# Side-chain changes in a minibinder against a DUF1844 protein

Target, a DUF1844 domain-containing protein from Gemmatimonadota: MNPHFASIVLGLAHQANTALEGTLPPGAAEHGAGDARQVAQTLIDTLGMLEEKTKGNLEADEVQLLNETLVALRFRFVQQGQAEKVSDDGQA

Starting binder, 91 residues: SRKEIIERVKRQLKSNKDFLEFVKRLAERYAKKGKLDKALKRIVRGLLGFIEKIELKKLKKEAGDDDEEVKKLLKEAKKLIKEIKKILEEN

Here is the predicted structure of the unmutated complex.
């Protein structure tokens, strides 16, 4: 396992997970909860790009880490979208 | 409002617990394969330190000491961190 690879994957995963719960860096929060979801989507897409660009060049445990991370984040992204729908209903 | 701050903190603590459970599963699997090397241990320890020393501390400060569920979630997150550290030390 290359430590720089693991650091990138786990670091981006943590940031994406944090953004999905609506926690953004200062300044980004001025755009509201929709921006947090866009930040999370961007981080997930970044990991997907990393998977595509590194295909055939990763060790088996690196492939597994990246794949499992993407599956978990994509599941959380869908769950967060359902929570956002509940908020919209409360405004109606 | 105070109530909405507490609920947001609870959601974030639950999310931190979910992430820590994922990290624990990762550490256990790599330990069983004999692939929990020094470099991976260092990365995981750094991430655990950031969560515990920065994020959990910030959430505790935001919520205060009055909510029992926040206290419980904080204790559970710290327990997960200790369990992961133990896996890293033993393997």

The site is mostly helical. One target stretch, from P3 to E21, offers small and nonpolar side chains alongside H14 and N17. Another, from D61 to R76, sets L65 and A72 among polar and charged residues. The binder's first helix reaches both stretches, while its second lies along target P3, S7 and H14.

All structures and binding effects here are model predictions, and experiments might show something different. Each candidate is built from and compared with the template, the best design up to that point.

## 1. R11K + Y30F

R11K + Y30F gives a large predicted gain and becomes the template. Binder K11 only grazes target E21, as the arginine did. In helix 1, removing the Y30 hydroxyl costs a hydrogen bond to the target D61 backbone, but F30 keeps touching target M1 and D61 and adds Q64 and L65. Binder D37 also gains a hydrogen bond to the target M1 backbone. A nonpolar ring plausibly settles better beside L65, although the two changes are not tested separately.

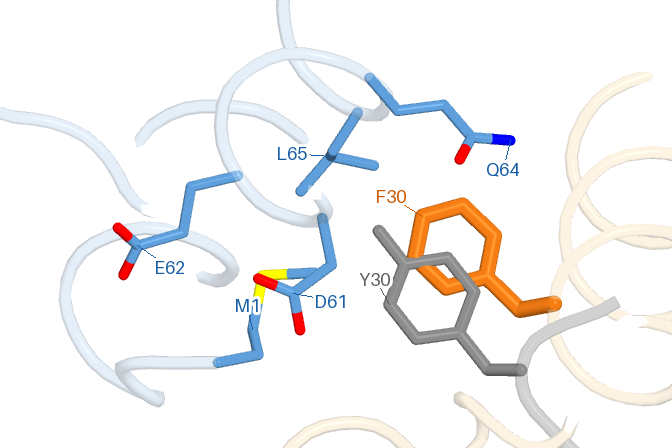
Y30F, with the old side chain in gray, the new one in orange, and target M1, D61, Q64 and L65 in blue. The close-ups each come from a single predicted structure, whose polar contacts are dashed; the description keeps to bonds found in a majority of the models.

## 2. K35M

K35M is predicted to boost binding and is carried forward. This binder loop position rests against target D61 before and after. Binder K33 gains packing against target Q64, while binder F30 loses touch with target M1. The lysine forms no salt bridge with D61, so an uncharged side chain may fill the space better, though the contacts explain the gain only partly.

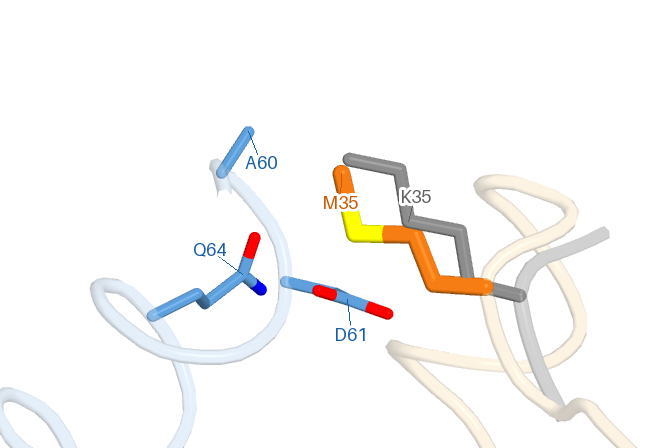
K35M beside target A60, D61 and Q64.

## 3. S15Y + F22H + F30Q

S15Y + F22H + F30Q ranks far lower, and the model cannot place it reliably. In the template, binder S15 hydrogen-bonds to target N17, F22 covers target E68, T69 and A72, and F30 covers target D61, Q64 and L65. Crowding at position 15 or added polarity at the two aromatic positions could each be responsible.

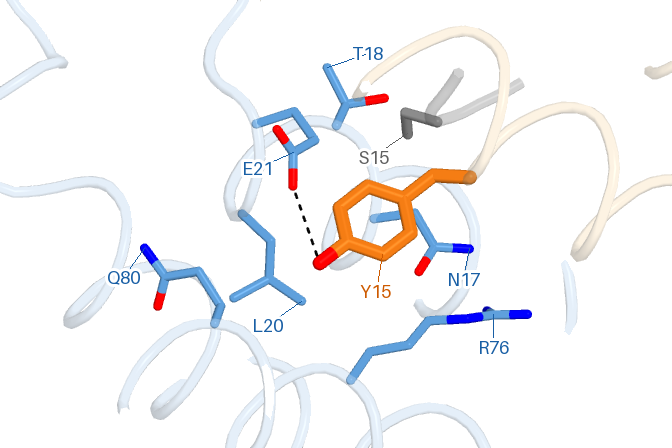
S15Y near target N17, T18 and E21.

## 4. R8F + L26K + R29H

A large predicted loss follows R8F + L26K + R29H, with no dependable docked structure. Binder R8 has no lasting contact to lose, but L26 lies against target L65 and E68, and R29 forms a salt bridge with that glutamate. Putting a charge beside L65 and shortening the partner of E68 are the likelier causes.

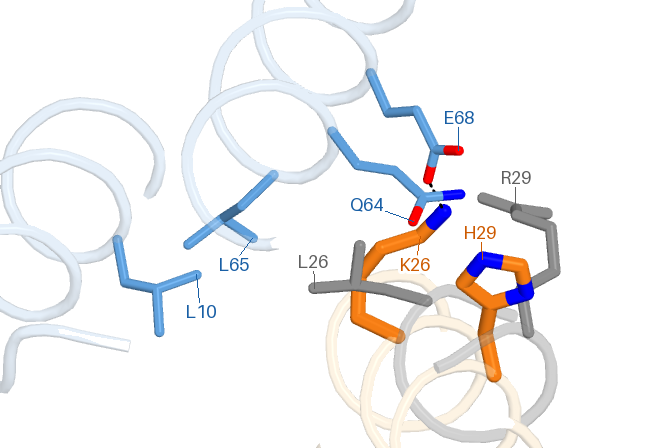
L26K and R29H facing target L10, Q64, L65 and E68.

## 5. S15G + M35L + I43V

S15G + M35L + I43V ranks about level with the template and is not kept. Binder G15 retains a backbone hydrogen bond to target N17 but gives up the serine's other contacts with N17 and E21. Binder L35 still meets target D61, and V43 in helix 2 still covers target P3, A6 and S7. Binder K33 loses its packing against target Q64. The similar nonpolar replacements appear to do the same jobs.

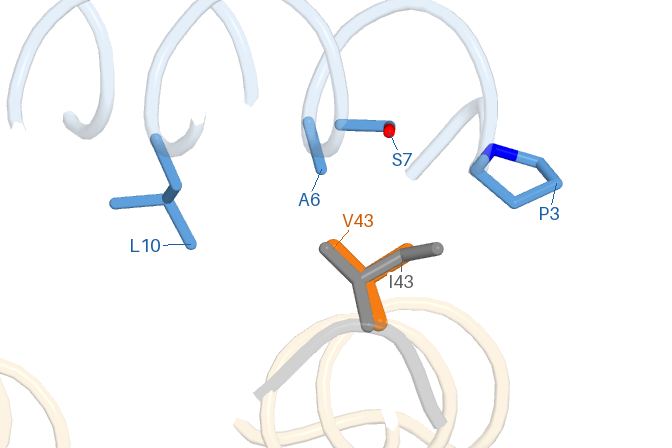
I43V opposite target P3, A6, S7 and L10.

## 6. L26V + L47I + I51A

L26V + L47I + I51A is a much poorer predicted binder, and its placement is uncertain. In the template, binder L26 reaches target L65 and E68, while L47 and I51 both lean on target H14. The replacements stay nonpolar but are shorter or differently branched, suggesting that shape and reach matter at one or more of these positions.

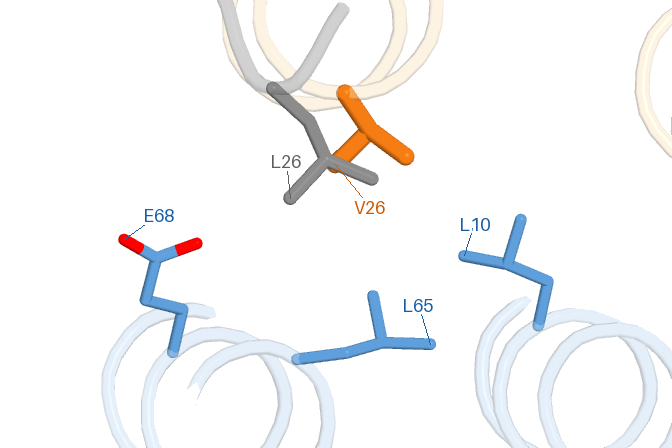
L26V with target L10, L65 and E68.

## 7. D18P + L26Q + K33Q

D18P + L26Q + K33Q is predicted to diminish binding sharply, leaving no trustworthy binding mode. Removing binder D18 should relieve repulsion from target E21, but proline tends to disrupt a helix. Binder Q26 brings an amide to target L65, and Q33 replaces a lysine that hydrogen-bonds to target Q64. Any of these could contribute.

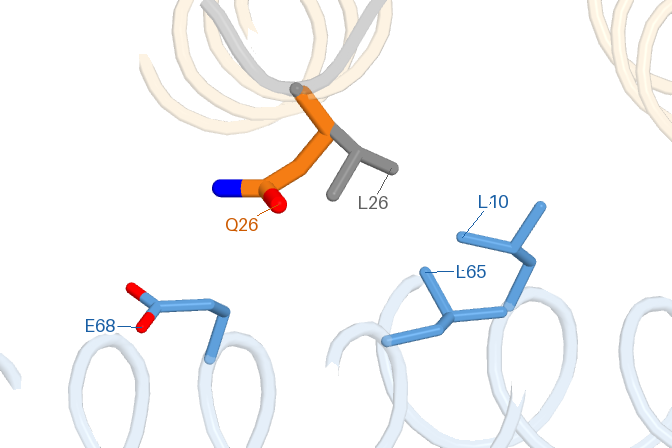
L26Q alongside target L10, L65 and E68.

## 8. K85R

K85R leaves the ranking essentially unchanged, so the template stays. Neither side chain makes persistent contact with the target from this position in binder helix 3, and the positive charge is preserved.

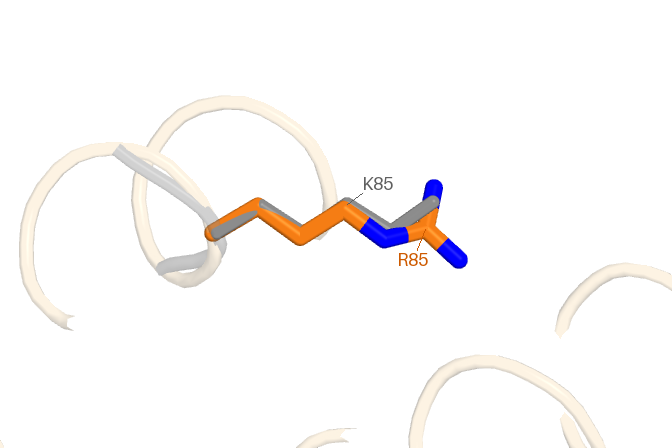
K85R, with no target residue near enough to be drawn.

## 9. D18S + D37N

D18S + D37N produces a large predicted loss, and the complex is no longer modelled with confidence. In the template, binder D18 and D37 sit near the similarly negative target E21 and D61, so neutralizing them might seem helpful. However, D37 also touches target M1 and hydrogen-bonds to its backbone. Weakening that link is one possible cause, but the pair is not separated.

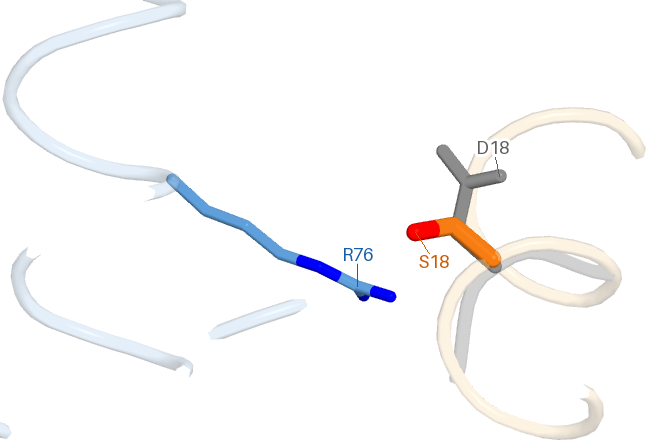
D18S laid onto the earlier design's pose, with target R76.

## 10. R8Y

With R8Y, predicted binding holds steady, and the change is not adopted. The arginine in binder helix 1 has no stable partner on the target, whereas the tyrosine lies against target T23, L24, P25 and P26. Extra contact at this edge of the site apparently adds little.

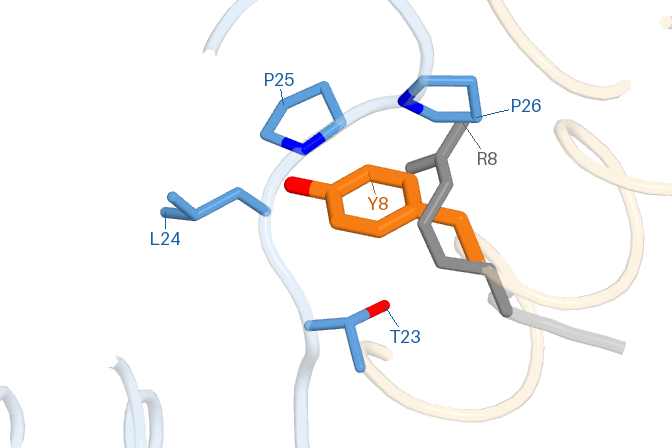
R8Y next to target T23, L24, P25 and P26.

## 11. K33L

K33L ranks far below the template. Binder K33, at the end of helix 1, both hydrogen-bonds to target Q64 and rests against it, while leucine only brushes it. Packing alone is an unlikely explanation, since candidate 5 loses it without penalty. The hydrogen bond, or a positive charge near this acidic part of the target, may matter more.

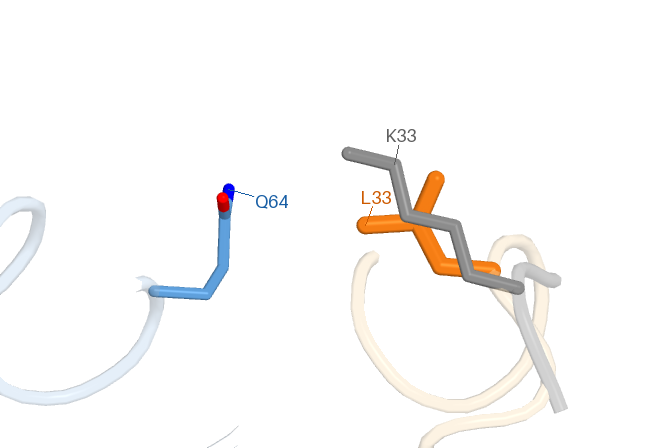
K33L beside target Q64.

## 12. Q12M

Q12M brings neither a predicted gain nor a loss and is set aside. Glutamine and methionine both touch target loop residue T23 from binder helix 1. They are similar in length, and the contact does not seem to need the amide.

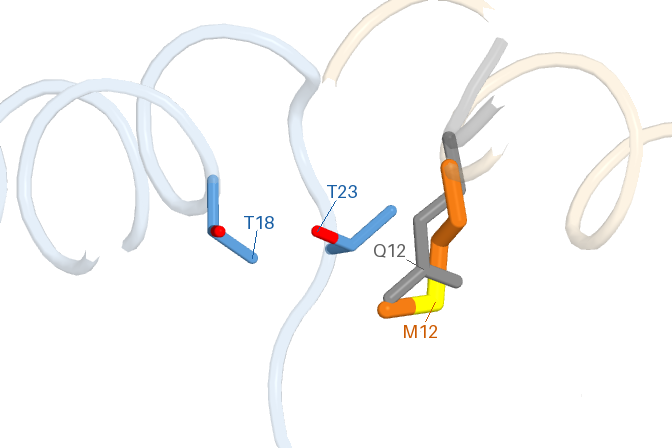
Q12M near target T18 and T23.

## 13. S15G + I43V

S15G + I43V ranks on a par with the template, which is retained. As in candidate 5, binder G15 keeps only a backbone hydrogen bond to target N17, and V43 preserves the isoleucine's contacts with target P3, A6 and S7. The serine hydroxyl and the extra isoleucine carbon appear dispensable together.

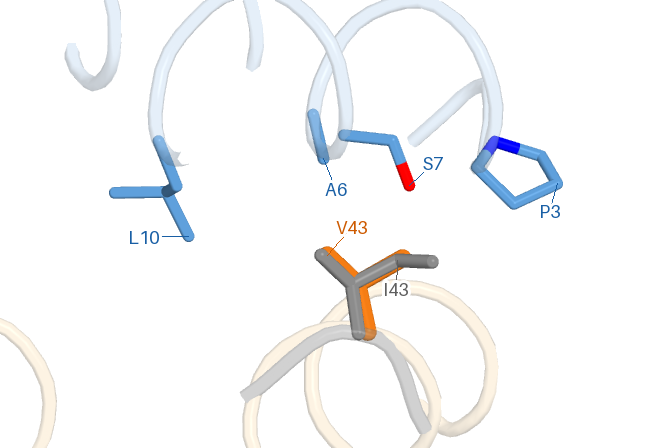
I43V against target P3, A6, S7 and L10.

## 14. S15G + I43V + L47H

S15G + I43V + L47H is a better predicted binder and becomes the template. Since the first two changes are neutral in candidate 13, the gain traces to L47H in this background. In binder helix 2, L47 touches target H14, whereas H47 lies against target L10. Binder N16 now hydrogen-bonds to H14, and binder K14 and D18 gain contact with target E21 and N17, respectively.

Binder V43 keeps its partners, G15 only skims target N17, T18 and E21, and K33 loses its packing against target Q64. The flat, polar ring may allow a better fit around target H14.

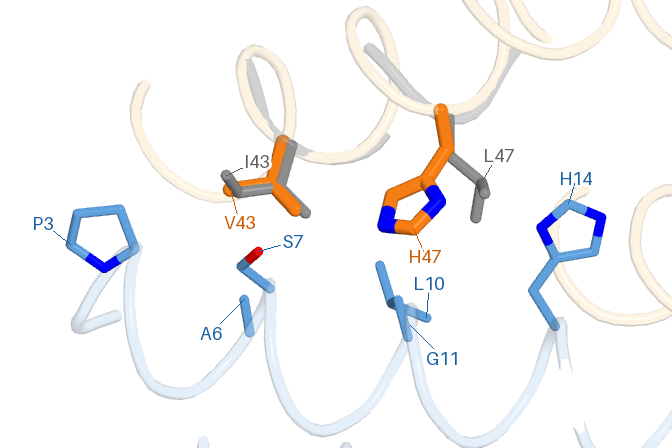
I43V and L47H facing target P3, A6, S7, L10, G11 and H14.

## 15. I51T

I51T is predicted to diminish binding and is dropped. Binder I51 lies against the ring of target H14, which the smaller, more polar threonine scarcely reaches. Binder F19 also loses contact with target L10. The isoleucine probably supplies nonpolar bulk that supports the surrounding packing.

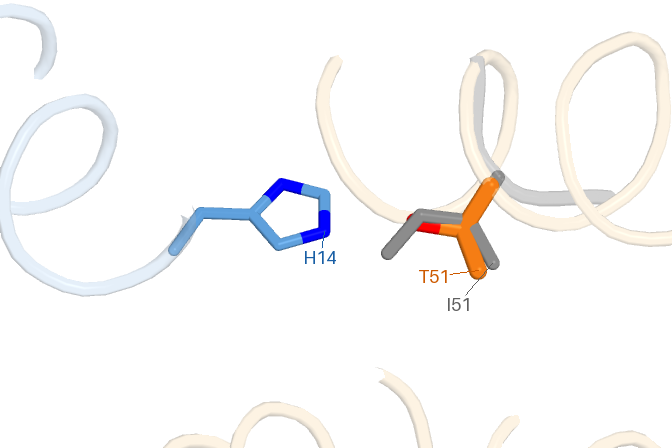
I51T beside target H14.

## 16. Q12L

The ranking hardly moves with Q12L, and the template stands. Binder L12 touches target T23 just as the glutamine does. Together with Q12M, this suggests a peripheral position that accepts polar and nonpolar side chains of moderate size.

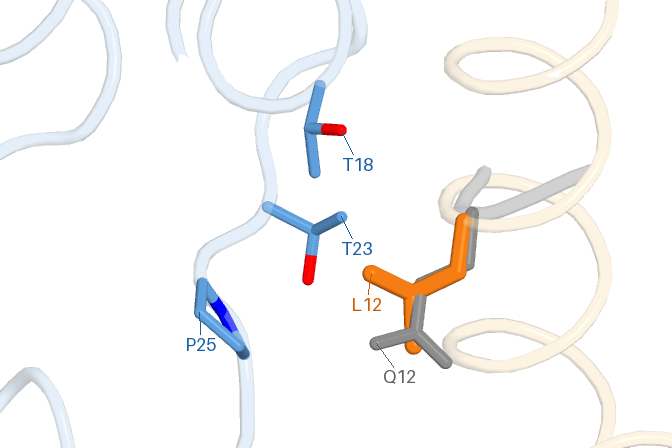
Q12L near target T18, T23 and P25.

## 17. K14R + D18A

K14R + D18A is a comparable predicted binder and is not carried forward. Binder R14 maintains the lysine's contact with target E21. In this template, binder D18 touches target N17 and forms a salt bridge with target R76, but also sits near the negative E21. Alanine keeps only the N17 contact, so the lost attraction and relieved repulsion may roughly cancel.

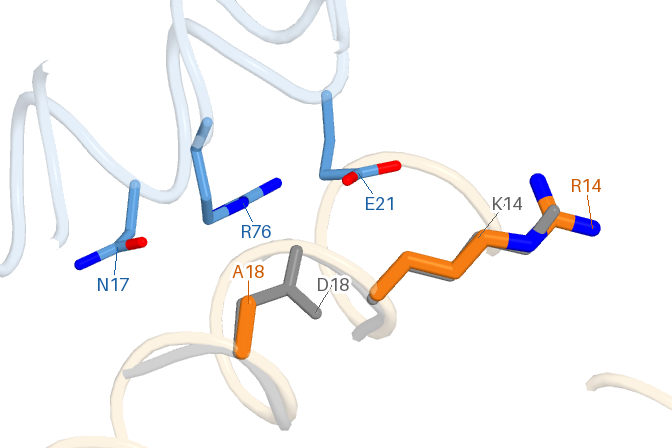
D18A and K14R with target N17, E21 and R76.

## 18. K11R + D18N + F19K

K11R + D18N + F19K incurs a large predicted loss and is discarded. Binder R11 remains marginal, and N18 trades its contacts with target N17 and R76 for a hydrogen bond to target E21. Binder F19 spans target L10, A13, H14 and N17. The lysine replacing it stays against H14 and N17 and hydrogen-bonds to target H14 and T18, but leaves L10 and A13.

Binder H47 shifts from target L10 to H14, binder N16 loses its bond to H14, and binder K14 leaves target E21, although binder K33 regains target Q64. Uncovering L10 is a plausible cause of the loss, but no change is isolated.

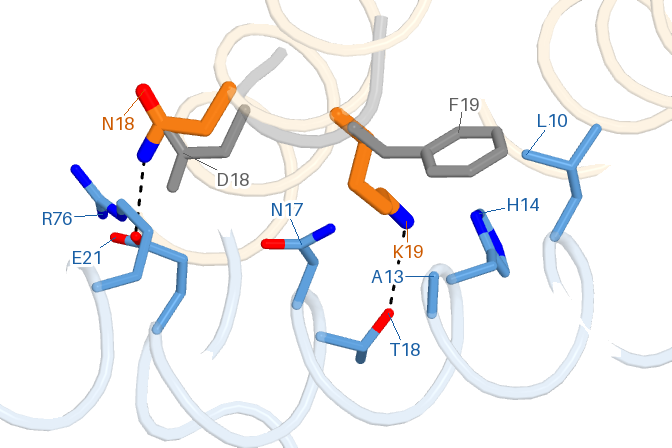
F19K and D18N among target L10, A13, H14, N17, T18, E21 and R76.

## Final design

Candidate 14 is the best design overall, carrying R11K + S15G + Y30F + K35M + I43V + L47H. It ranks far higher than the starting binder, and its interface is predicted with confidence.

Final sequence: SRKEIIERVKKQLKGNKDFLEFVKRLAERFAKKGMLDKALKRVVRGHLGFIEKIELKKLKKEAGDDDEEVKKLLKEAKKLIKEIKKILEEN

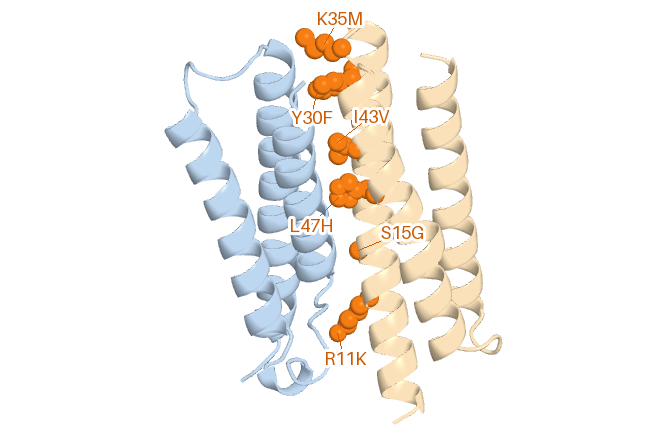
The final complex, with the target in pale blue, the binder in pale orange, and side chains that differ from the start as orange spheres.

## What the target wants

The predictions favor a largely nonpolar face on binder helix 1: F19 over target L10 and A13, F22 over target T69 and A72, and L26 and F30 against target L65. Evidence for these positions comes from combined changes. On helix 2, they favor valine or isoleucine at 43 for target P3, A6 and S7, histidine at 47 beside target L10 (tested with G15 and V43), and a bulky nonpolar residue at 51 against target H14. Binder loop position 35 suits methionine or leucine near target D61.

Polar contacts border this face, with binder N16 and E55 bonding to target H14, binder R29 to target E68, and binder D37 to the target M1 backbone. Lysine is favored over leucine at binder position 33, although its contact with target Q64 varies between models. Binder positions 8, 12 and 85 tolerate the replacements tried singly, without predicted benefit.

The predictions argue against shrinking binder I51 and, less directly, against shortening L26, placing polar or charged residues at 19, 22, 26 or 30, or neutralizing D18 and D37 together. In these models, extra peripheral contacts offer little, and new hydrogen bonds do not appear to make up for lost nonpolar coverage.